An aspartate on a helix, with lysines and arginines clustered around it, marked the site on the target, bacterial 2-amino-4-hydroxy-6-hydroxymethyldihydropteridine pyrophosphokinase.

Target sequence: MSSQPSPQKCSHYAIVSVGTNIEPEINLQKSRAILQAEMTLLGEAKVIQTAPDGYQLQPDFLNGAYYVGTELTYEAFNQYLKDVEKRLGRVKGPIKSGPRCIDLDIIVWDGEVVHDDYRQNKHYVVDPVNELLDRFQIAIEPR

Starting binder, 91 residues: MTLEELKEFISKILKEINEKYKDKLTIEEVGKILFEKVKEKFPNEPGYEFEFDEETNIVYIIVETKNGEILVTLLYDSETKKIFKFFAFLE

Predicted starting complex, target first:
């Protein structure tokens, strides 16, 4: 069986990048707690603080990454991450579809890079993801 | 009712829906059936709300209880075309 750090095998493994500049410490903590409760959270990268890309009149971001095991398929897990984004932006009452307070993106899925931010070497994605790839010795298909 | 009672009931109903209808229903239709079954099973709660987000294809069922609000999320797995997953938590 796999030598991944989890004692239980999951159907799929993902590295998820996270970024937020709206109450970023709180929203990172909440996102971690949700993934820990609902999925298999295998690891998390060190959080980094980055300047906004492009438009500089917004606050600095906190960026990180999560190594997550899941039983969901790729499409279902992507929908799940969108759900987590909406839950974190929710005010009590109806679910709102407005600006989200946190971005959660699948960067690596079962050893394959699936997101252009990694391919384009955006450091705020690449650095946390590479930390997890190195720590957990995850081989990826380049390209 | 409690979060665990609701989760157990939803798990049961989703199994029954999957067995009866398999992949013949949309996630919105599954959600509407589930919502009516929840109201039928737990009829004395302060409030019930159903929402469907067409952009994300996600169903939300919201139950107000005396202990807080339970938000239930239903997801459709389009690769298998029949697996309904849900998450629920109490605020």
């Amino acid at each position: 069986m796999s030598s991944q750090p989890s004692p239980q095998k999951c159907s799929h493994y993902a590295i998820v990048s996270v970024g937020t500049n709206i109450e970023p410490e709180i929203n990172l903590q909440k996102s971690r707690a949700i993934l820990q409760a609902e999925m298999t959270l295998l690891g998390e990268a060190k959080v980094i603080q980055t300047a906004p890309d492009g438009y500089q009149l917004q606050p600095d971001f906190l960026n990180g990454a999560y190594y997550v095991g899941t039983e969901l398929t790729y499409e279902a897990f992507n929908q799940y991450l969108k759900d987590v984004e909406k839950r974190l932006g929710r005010v009590k009452g109806p679910i709102k579809s407005g600006p989200r307070c946190i971005d959660l993106d699948i960067i690596v899925w079962d050893g394959e890079v699936v997101h252009d931010d990694y391919r384009q070497n955006k450091h705020y994605v690449v650095d946390p993801v590479n930390e997890l790839l190195d720590r957990f010795q995850i081989a990826i298909e380049p390209r | 009712m409690t979060l665990e009672e609701l989760k157990e009931f939803i798990s049961k109903i989703l199994k029954e829906i999957n067995e009866k209808y398999k992949d013949k229903l949309t996630i919105e239709e599954v959600g509407k059936i589930l919502f009516e079954k929840v109201k039928e099973k737990f009829p004395n709660e302060p409030g019930y709300e159903f929402e469907f987000d067409e952009e994300t294809n996600i169903v939300y069922i919201i139950v107000e209880t005396k202990n807080g609000e339970i938000l239930v999320t239903l997801l459709y797995d389009s690769e298998t075309k029949k697996i309904f997953k849900f998450f629920a938590f109490l605020e």

This minibinder laid a four-stranded sheet against that aspartate, the target's Asp83. Its acidic side chains paired with target Lys86 and Arg90, while its Leu75 and Phe87 rested on target Tyr80. All structures and binding outcomes here were computed, and none was measured.

## Candidate 1: positions 57 and 73

Leucine in place of Asn57, with serine in place of Thr73, was predicted to stabilize the complex. Serine kept the hydrogen bond to target Asp83 but gave up threonine's packing there. Binder Leu57 and Tyr76 gained backbone hydrogen bonds to target Gln79, and binder Ile58 now leaned on it. Neither replacement was tested alone, and the pair became the running best.

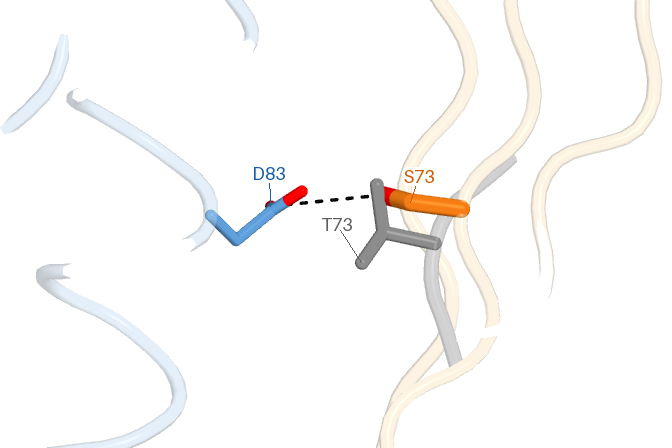
Serine (orange) in place of Thr73 (gray), beside target Asp83 (blue). In every panel, a dashed line is a polar contact in that particular model; the text goes by what most predictions agree on, which may be fewer bonds.

## Candidate 2: positions 56, 58 and 60

With isoleucine in place of Thr56, alanine in place of Ile58 and tryptophan in place of Tyr60, predicted affinity climbed sharply. In its loop, Ile56 extended the packing from target Lys82 to Asp83 and Lys86, while Ala58 largely withdrew from the helix. Tryptophan, on the second strand, kept tyrosine's contacts with target Asp83 and Lys86 and traded Ile95 for Arg87 and Arg90. Its broad ring plausibly suited those long, positively charged side chains. All three replacements were carried forward.

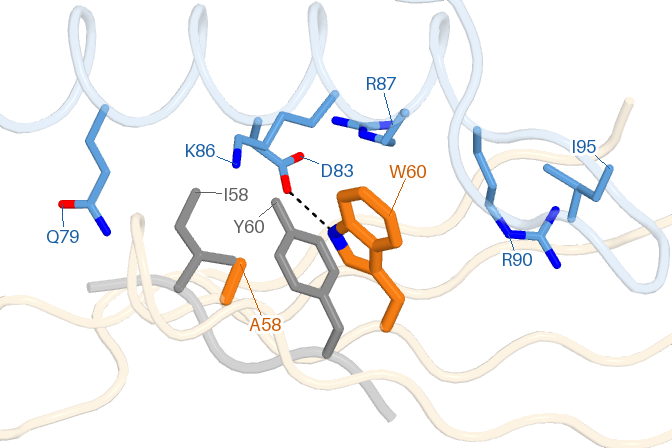
Tryptophan in place of Tyr60 and alanine in place of Ile58, with target Asp83, Lys86, Arg87 and Arg90.

## Candidate 3: position 58

In predicted binding, isoleucine in place of Ala58 made the binder inferior to the running best. Packing against target Gln79 and Asp83 returned, but binder Glu51 and Asp53 lost their salt bridges to target Arg90 and Lys86, respectively. The smaller alanine may have let the sheet settle more favorably.

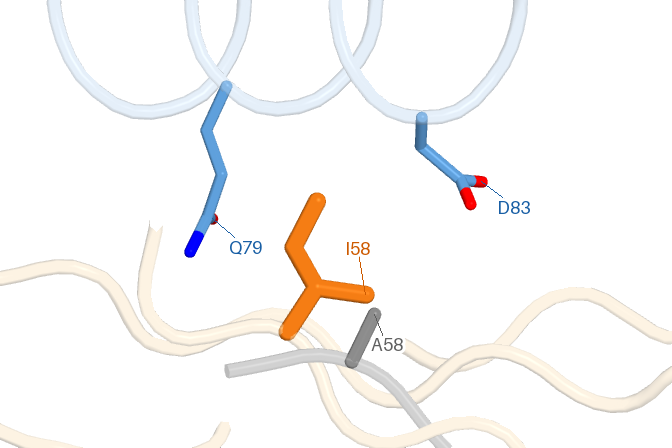
Isoleucine in place of Ala58, with target Gln79 and Asp83.

## Candidate 4: position 75

When alanine was introduced in place of Leu75, modelled binding was greatly weakened. Leucine had reached from the third strand to target Tyr80 and Asp83, whereas alanine only grazed target Leu72. The shortening probably left a hydrophobic patch uncovered.

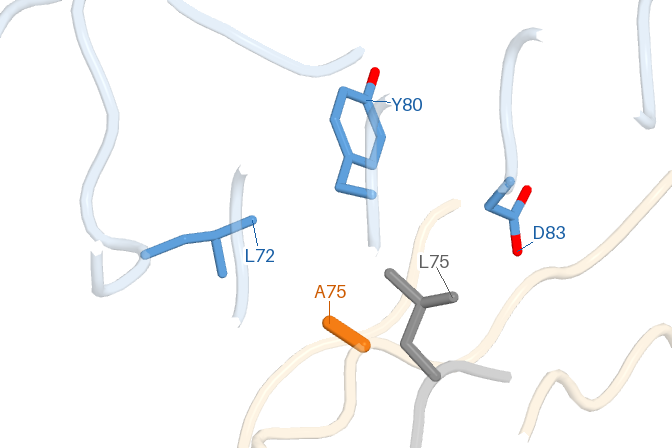
Alanine in place of Leu75, with target Leu72, Tyr80 and Asp83.

## Candidate 5: position 60

The mutant with phenylalanine in place of Trp60 had much diminished predicted binding. Phenylalanine lay against target Asp83, Lys86 and Arg87 but no longer reached Arg90. Lacking tryptophan's ring NH, it also could not donate a hydrogen bond to the aspartate. Both losses probably mattered.

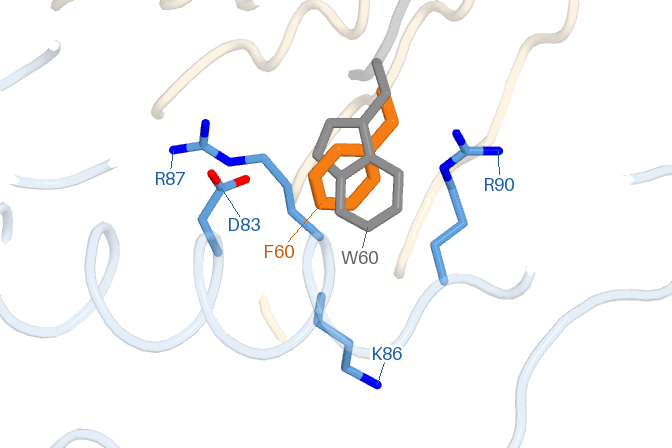
Phenylalanine in place of Trp60, with target Asp83, Lys86, Arg87 and Arg90.

## Candidate 6: positions 53, 55 and 60

The computed outcome for asparagine in place of Asp53, leucine in place of Glu55 and tyrosine in place of Trp60 was a large loss against the running best. Removing the acids removed their salt bridges to target Lys86. Tyrosine kept the hydrogen bond to target Asp83 but left Arg87 and Arg90, so charge pairing and packing declined together.

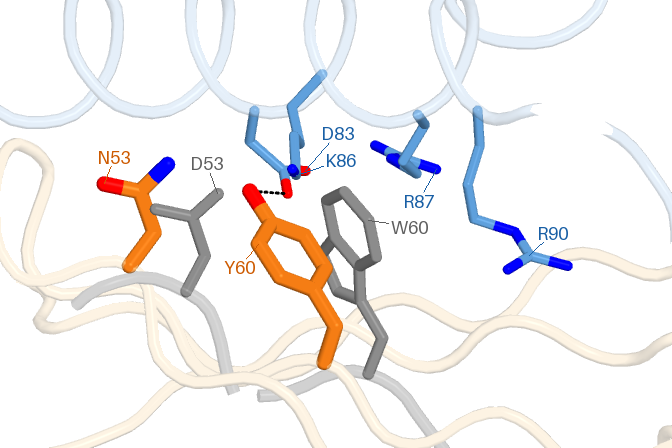
Tyrosine in place of Trp60 and asparagine in place of Asp53, with target Asp83, Lys86, Arg87 and Arg90.

## Candidate 7: positions 62, 64 and 76

Glutamate in place of Ile62, with valine in place of both Glu64 and Tyr76, left the predicted stability of the complex about unchanged. Glu62 formed salt bridges to target Arg90 and Lys92, perhaps offsetting those that binder Glu49, Glu64 and Glu69 lost with the same loop. Val76 only brushed target Gln79. The candidate was not carried forward.

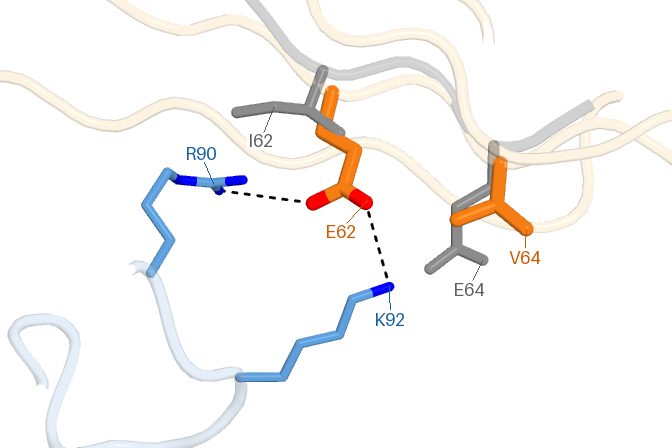
Glutamate in place of Ile62 and valine in place of Glu64, with target Arg90 and Lys92.

## Candidate 8: positions 49, 75 and 87

With aspartate in place of Glu49, tyrosine in place of Leu75 and valine in place of Phe87, expected affinity fell steeply. The glutamate had paired with target Arg90 and Lys96, and the leucine and phenylalanine had covered target Tyr80. This candidate could not be placed reliably on the target, so its contacts offered no explanation.

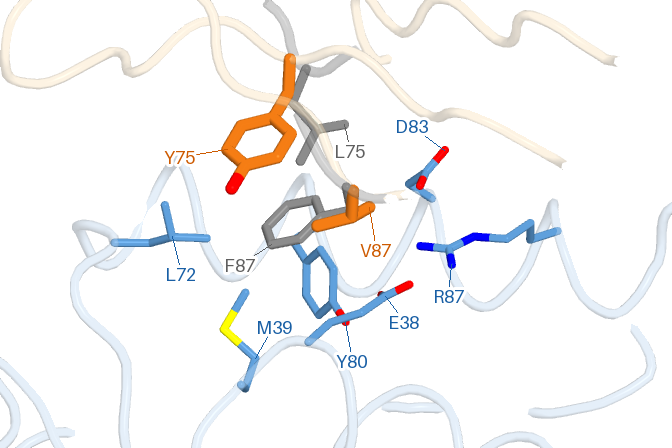
Valine in place of Phe87 and tyrosine in place of Leu75, with target Glu38, Met39 and Tyr80.

## Candidate 9: positions 69, 71 and 88

Aspartate in place of Glu69, tyrosine in place of Leu71 and lysine in place of Ala88 made the binder far inferior in modelled binding. The shorter acid held target Lys92 but lost Arg90. Tyrosine met target Arg90 where leucine had met Arg87, and the new lysine made little contact. The binder shifted, and its Trp60 also came off target Arg87.

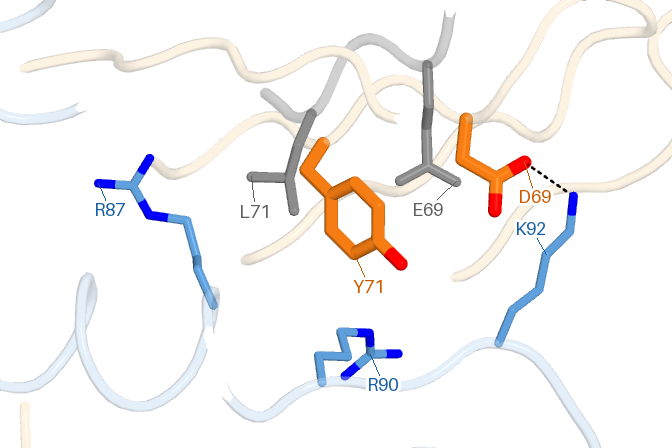
Aspartate in place of Glu69 and tyrosine in place of Leu71, with target Arg87, Arg90 and Lys92.

## Candidate 10: positions 56 and 60

When phenylalanine in place of Ile56 and tyrosine in place of Trp60 were introduced, predicted binding was much weakened. Of isoleucine's target partners, Gln79, Lys82, Asp83 and Lys86, phenylalanine retained only Lys82. Tyrosine again missed target Arg87 and Arg90. Either replacement could have been responsible.

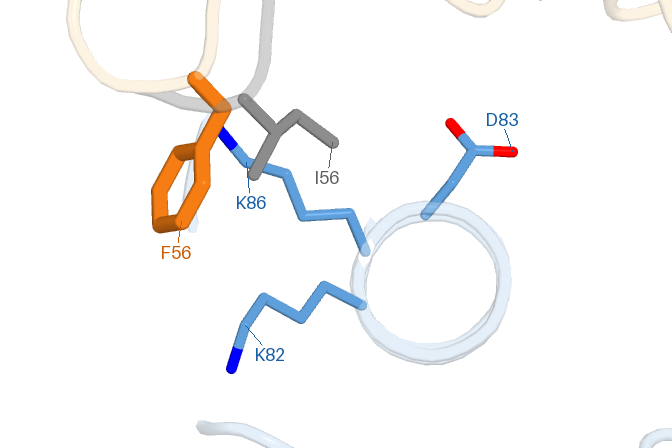
Phenylalanine in place of Ile56, with target Lys82, Asp83 and Lys86.

## Candidate 11: positions 56 and 73

In the mutant with phenylalanine in place of both Ile56 and Ser73, computed binding was severely diminished. No dependable arrangement of the complex emerged. Phenylalanine could not supply serine's hydrogen bond to target Asp83 and might have crowded the helix, but that remained conjecture.

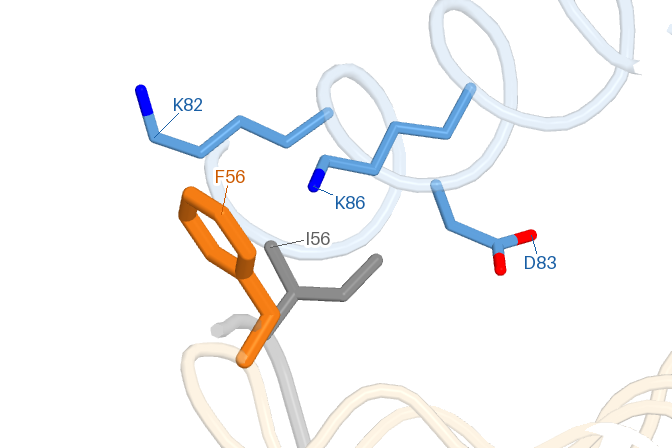
Phenylalanine in place of Ile56, overlaid on the earlier design's pose, with target Lys82, Asp83 and Lys86.

## Candidate 12: positions 56, 64 and 89

For valine in place of both Ile56 and Glu64, with glutamine in place of Phe89, the predicted outcome was a heavy loss. Val56 touched only target Lys82, and Val64 gave up the salt bridge to target Lys92. On the fourth strand, glutamine exchanged nonpolar contact with target Ala33, Ile34 and Ala37 for a hydrogen bond to Arg87, apparently too little compensation.

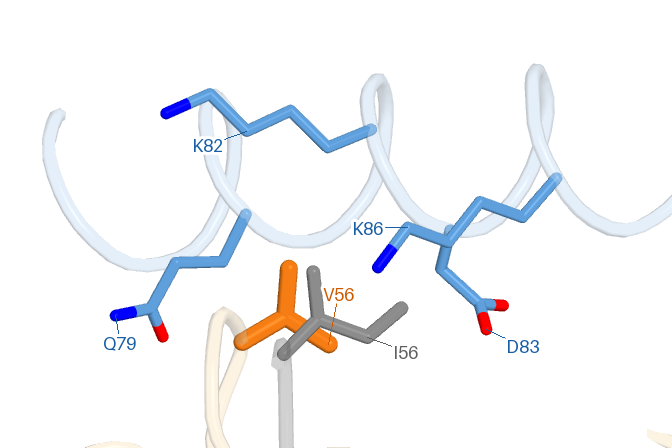
Valine in place of Ile56, with target Gln79, Lys82, Asp83 and Lys86.

## Candidate 13: position 87

Histidine in place of Phe87 was predicted to destabilize the complex greatly. Phenylalanine had nestled against target Glu38, Met39 and Tyr80, while histidine scarcely reached Glu38. The binder moved, and its Asp53 and Glu55 parted from target Lys86. The patch around the methionine and tyrosine seemed to prefer the larger, less polar ring.

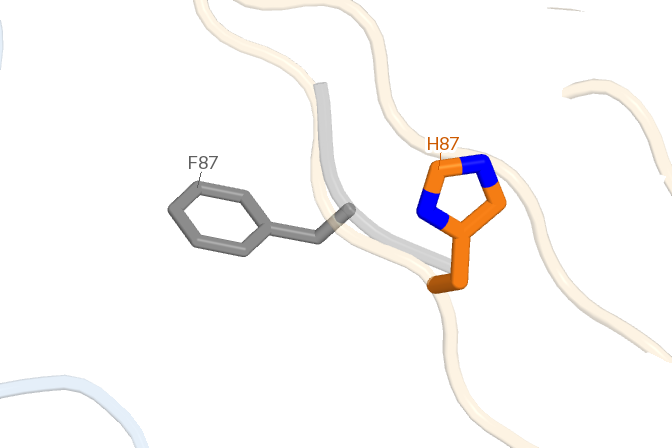
Histidine in place of Phe87, with the old binder overlaid on the new pose and no target residue near enough to draw.

## Candidate 14: positions 60, 71 and 89

With glutamate in place of Trp60, phenylalanine in place of Leu71 and tryptophan in place of Phe89, modelled affinity dropped sharply. Glutamate paired with target Arg90 but sat close to Asp83, which probably repelled it. In a shifted pose, Phe71 lay on target Arg90, and Trp89 left the target's Ala33, Ile34 and Ala37 for Arg87.

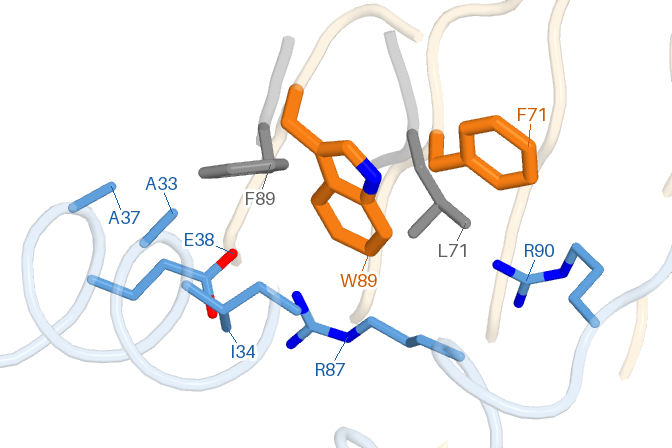
Tryptophan in place of Phe89 and phenylalanine in place of Leu71, with target Ala33, Ile34, Ala37, Arg87 and Arg90.

## Candidate 15: positions 60 and 71

In predicted binding, histidine in place of Trp60 and tyrosine in place of Leu71 left the binder far below the running best. Histidine preserved the hydrogen bond to target Asp83 but none of tryptophan's packing. Although Tyr71 covered target Arg87 and Arg90, that apparently could not substitute for the large ring at position 60.

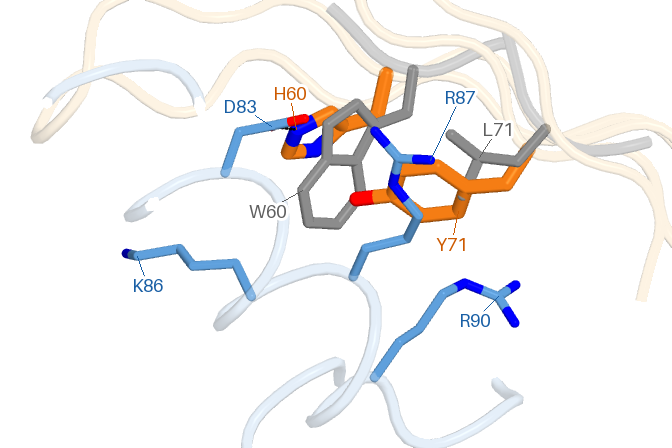
Histidine in place of Trp60 and tyrosine in place of Leu71, with target Asp83, Lys86, Arg87 and Arg90.

## Candidate 16: position 76

When lysine was introduced in place of Tyr76, predicted binding improved. This third-strand position lost its backbone hydrogen bond to target Gln79 and hardly touched it afterward, so its own contacts did not explain the gain. The benefit may have come from a shift of the binder: its Asp77 gained hydrogen bonds to target Thr73, and its Glu51 switched from target Arg90 to Lys86, which binder Glu55 released. This became the running best.

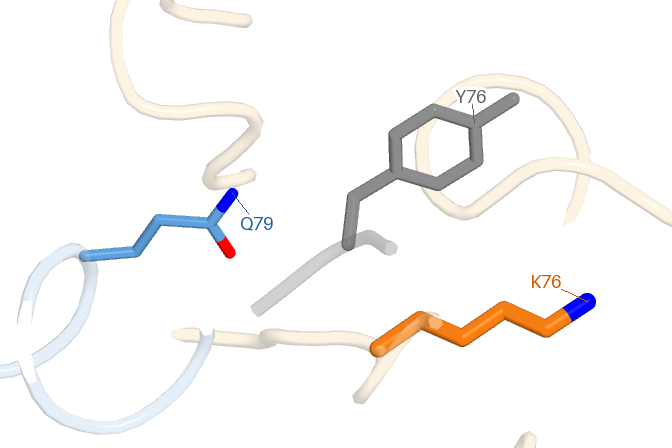
Lysine in place of Tyr76, with target Gln79.

## Candidate 17: positions 69 and 75

The mutant with arginine in place of Glu69 and phenylalanine in place of Leu75 showed greatly diminished computed binding. A salt bridge to target Arg90 became a close approach of positive charges, a likely penalty. Phenylalanine kept target Tyr80 and added Ala76, but the pose shifted, and its separate effect was unknown.

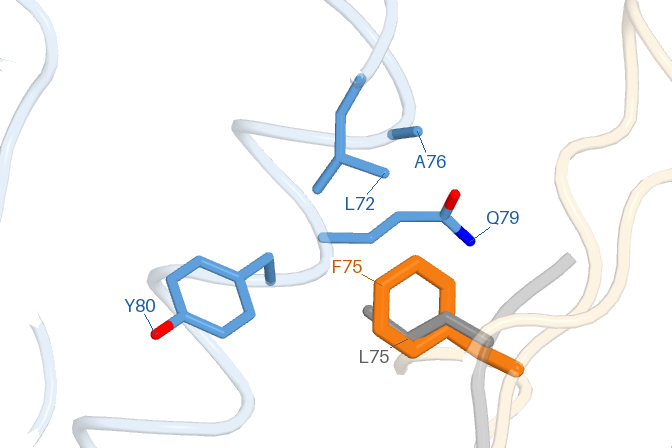
Phenylalanine in place of Leu75, with target Leu72, Ala76, Gln79 and Tyr80.

## Candidate 18: position 60

The predicted outcome for phenylalanine in place of Trp60, now alongside binder Lys76, was again a large loss. The ring touched target Asp83, Lys86 and Ile95, but the hydrogen bond and the packing against target Arg87 and Arg90 were gone. The preference for tryptophan thus held in both backgrounds.

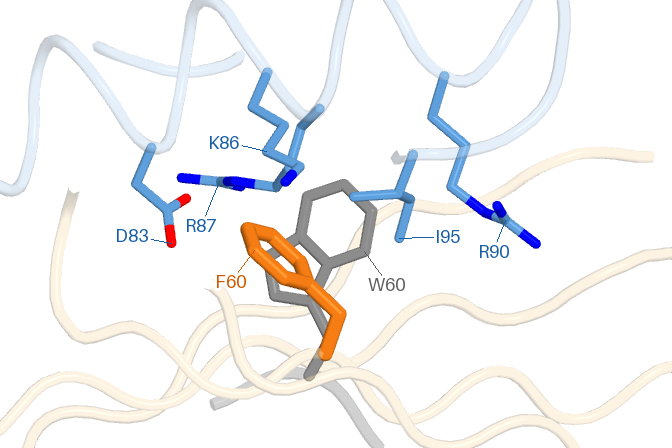
Phenylalanine in place of Trp60, with target Asp83, Lys86, Arg87, Arg90 and Ile95.

## Candidate 19: positions 57 and 71

Asparagine in place of Leu57, with glutamate in place of Leu71, strongly destabilized the modelled complex. Position 57 lost its faint contact with target Gln79. Glutamate abandoned leucine's packing on target Arg87 and paired with target Lys30, Arg90 and Lys92 in a different pose. Those salt bridges seemingly did not repay the loss of the earlier fit.

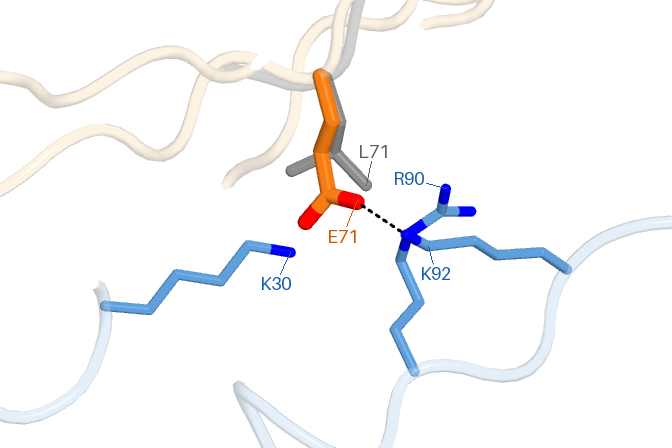
Glutamate in place of Leu71, with the old binder overlaid on the new pose beside target Lys30, Arg90 and Lys92.

## What the predictions favored

Candidate 16 was the overall best, with a confidently modelled interface and predicted binding far better than the start. It carried Ile56, Leu57, Ala58, Trp60, Ser73 and Lys76.

Final sequence: MTLEELKEFISKILKEINEKYKDKLTIEEVGKILFEKVKEKFPNEPGYEFEFDEEILAVWIIVETKNGEILVSLLKDSETKKIFKFFAFLE

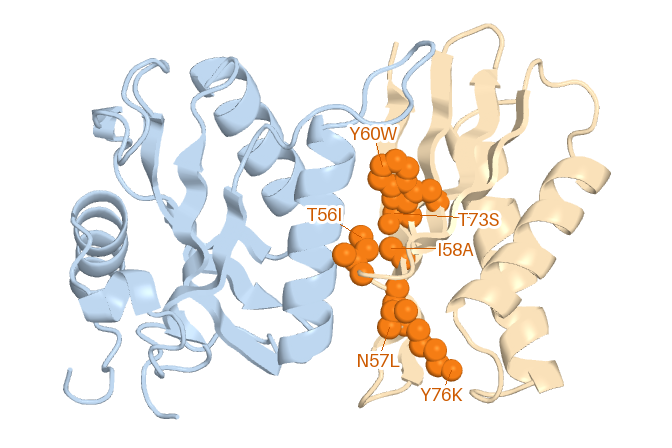
The final complex, with the target pale blue, the binder pale orange and side chains that differ from the start as orange spheres.

At the center, the predictions favored tryptophan at binder position 60, the only residue tried there that both hydrogen-bonded to target Asp83 and spanned Lys86, Arg87 and Arg90. Around it they favored a small side chain at 58 and, on evidence from combined replacements only, isoleucine at 56, leucine at 71 and serine at 73.

Target Tyr80 appeared to want hydrophobic cover from binder Leu75 and a fourth-strand phenylalanine. In the final model, binder Phe86 held Phe87's former contacts and binder Phe84 lay on target Glu71 and Leu72, suggesting that the strand had rearranged. At the rim, binder Glu49, Glu51, Asp53 and Glu69 supplied negative charge for target Lys86, Arg90 and Lys96, while binder Asp77 hydrogen-bonded to target Thr73.

The predictions disfavored a smaller ring at binder position 60, trimming Leu75 and a polar ring at 87. Candidates that put like charges beside target Asp83 or Arg90, or gave up central packing for salt bridges, also fared poorly.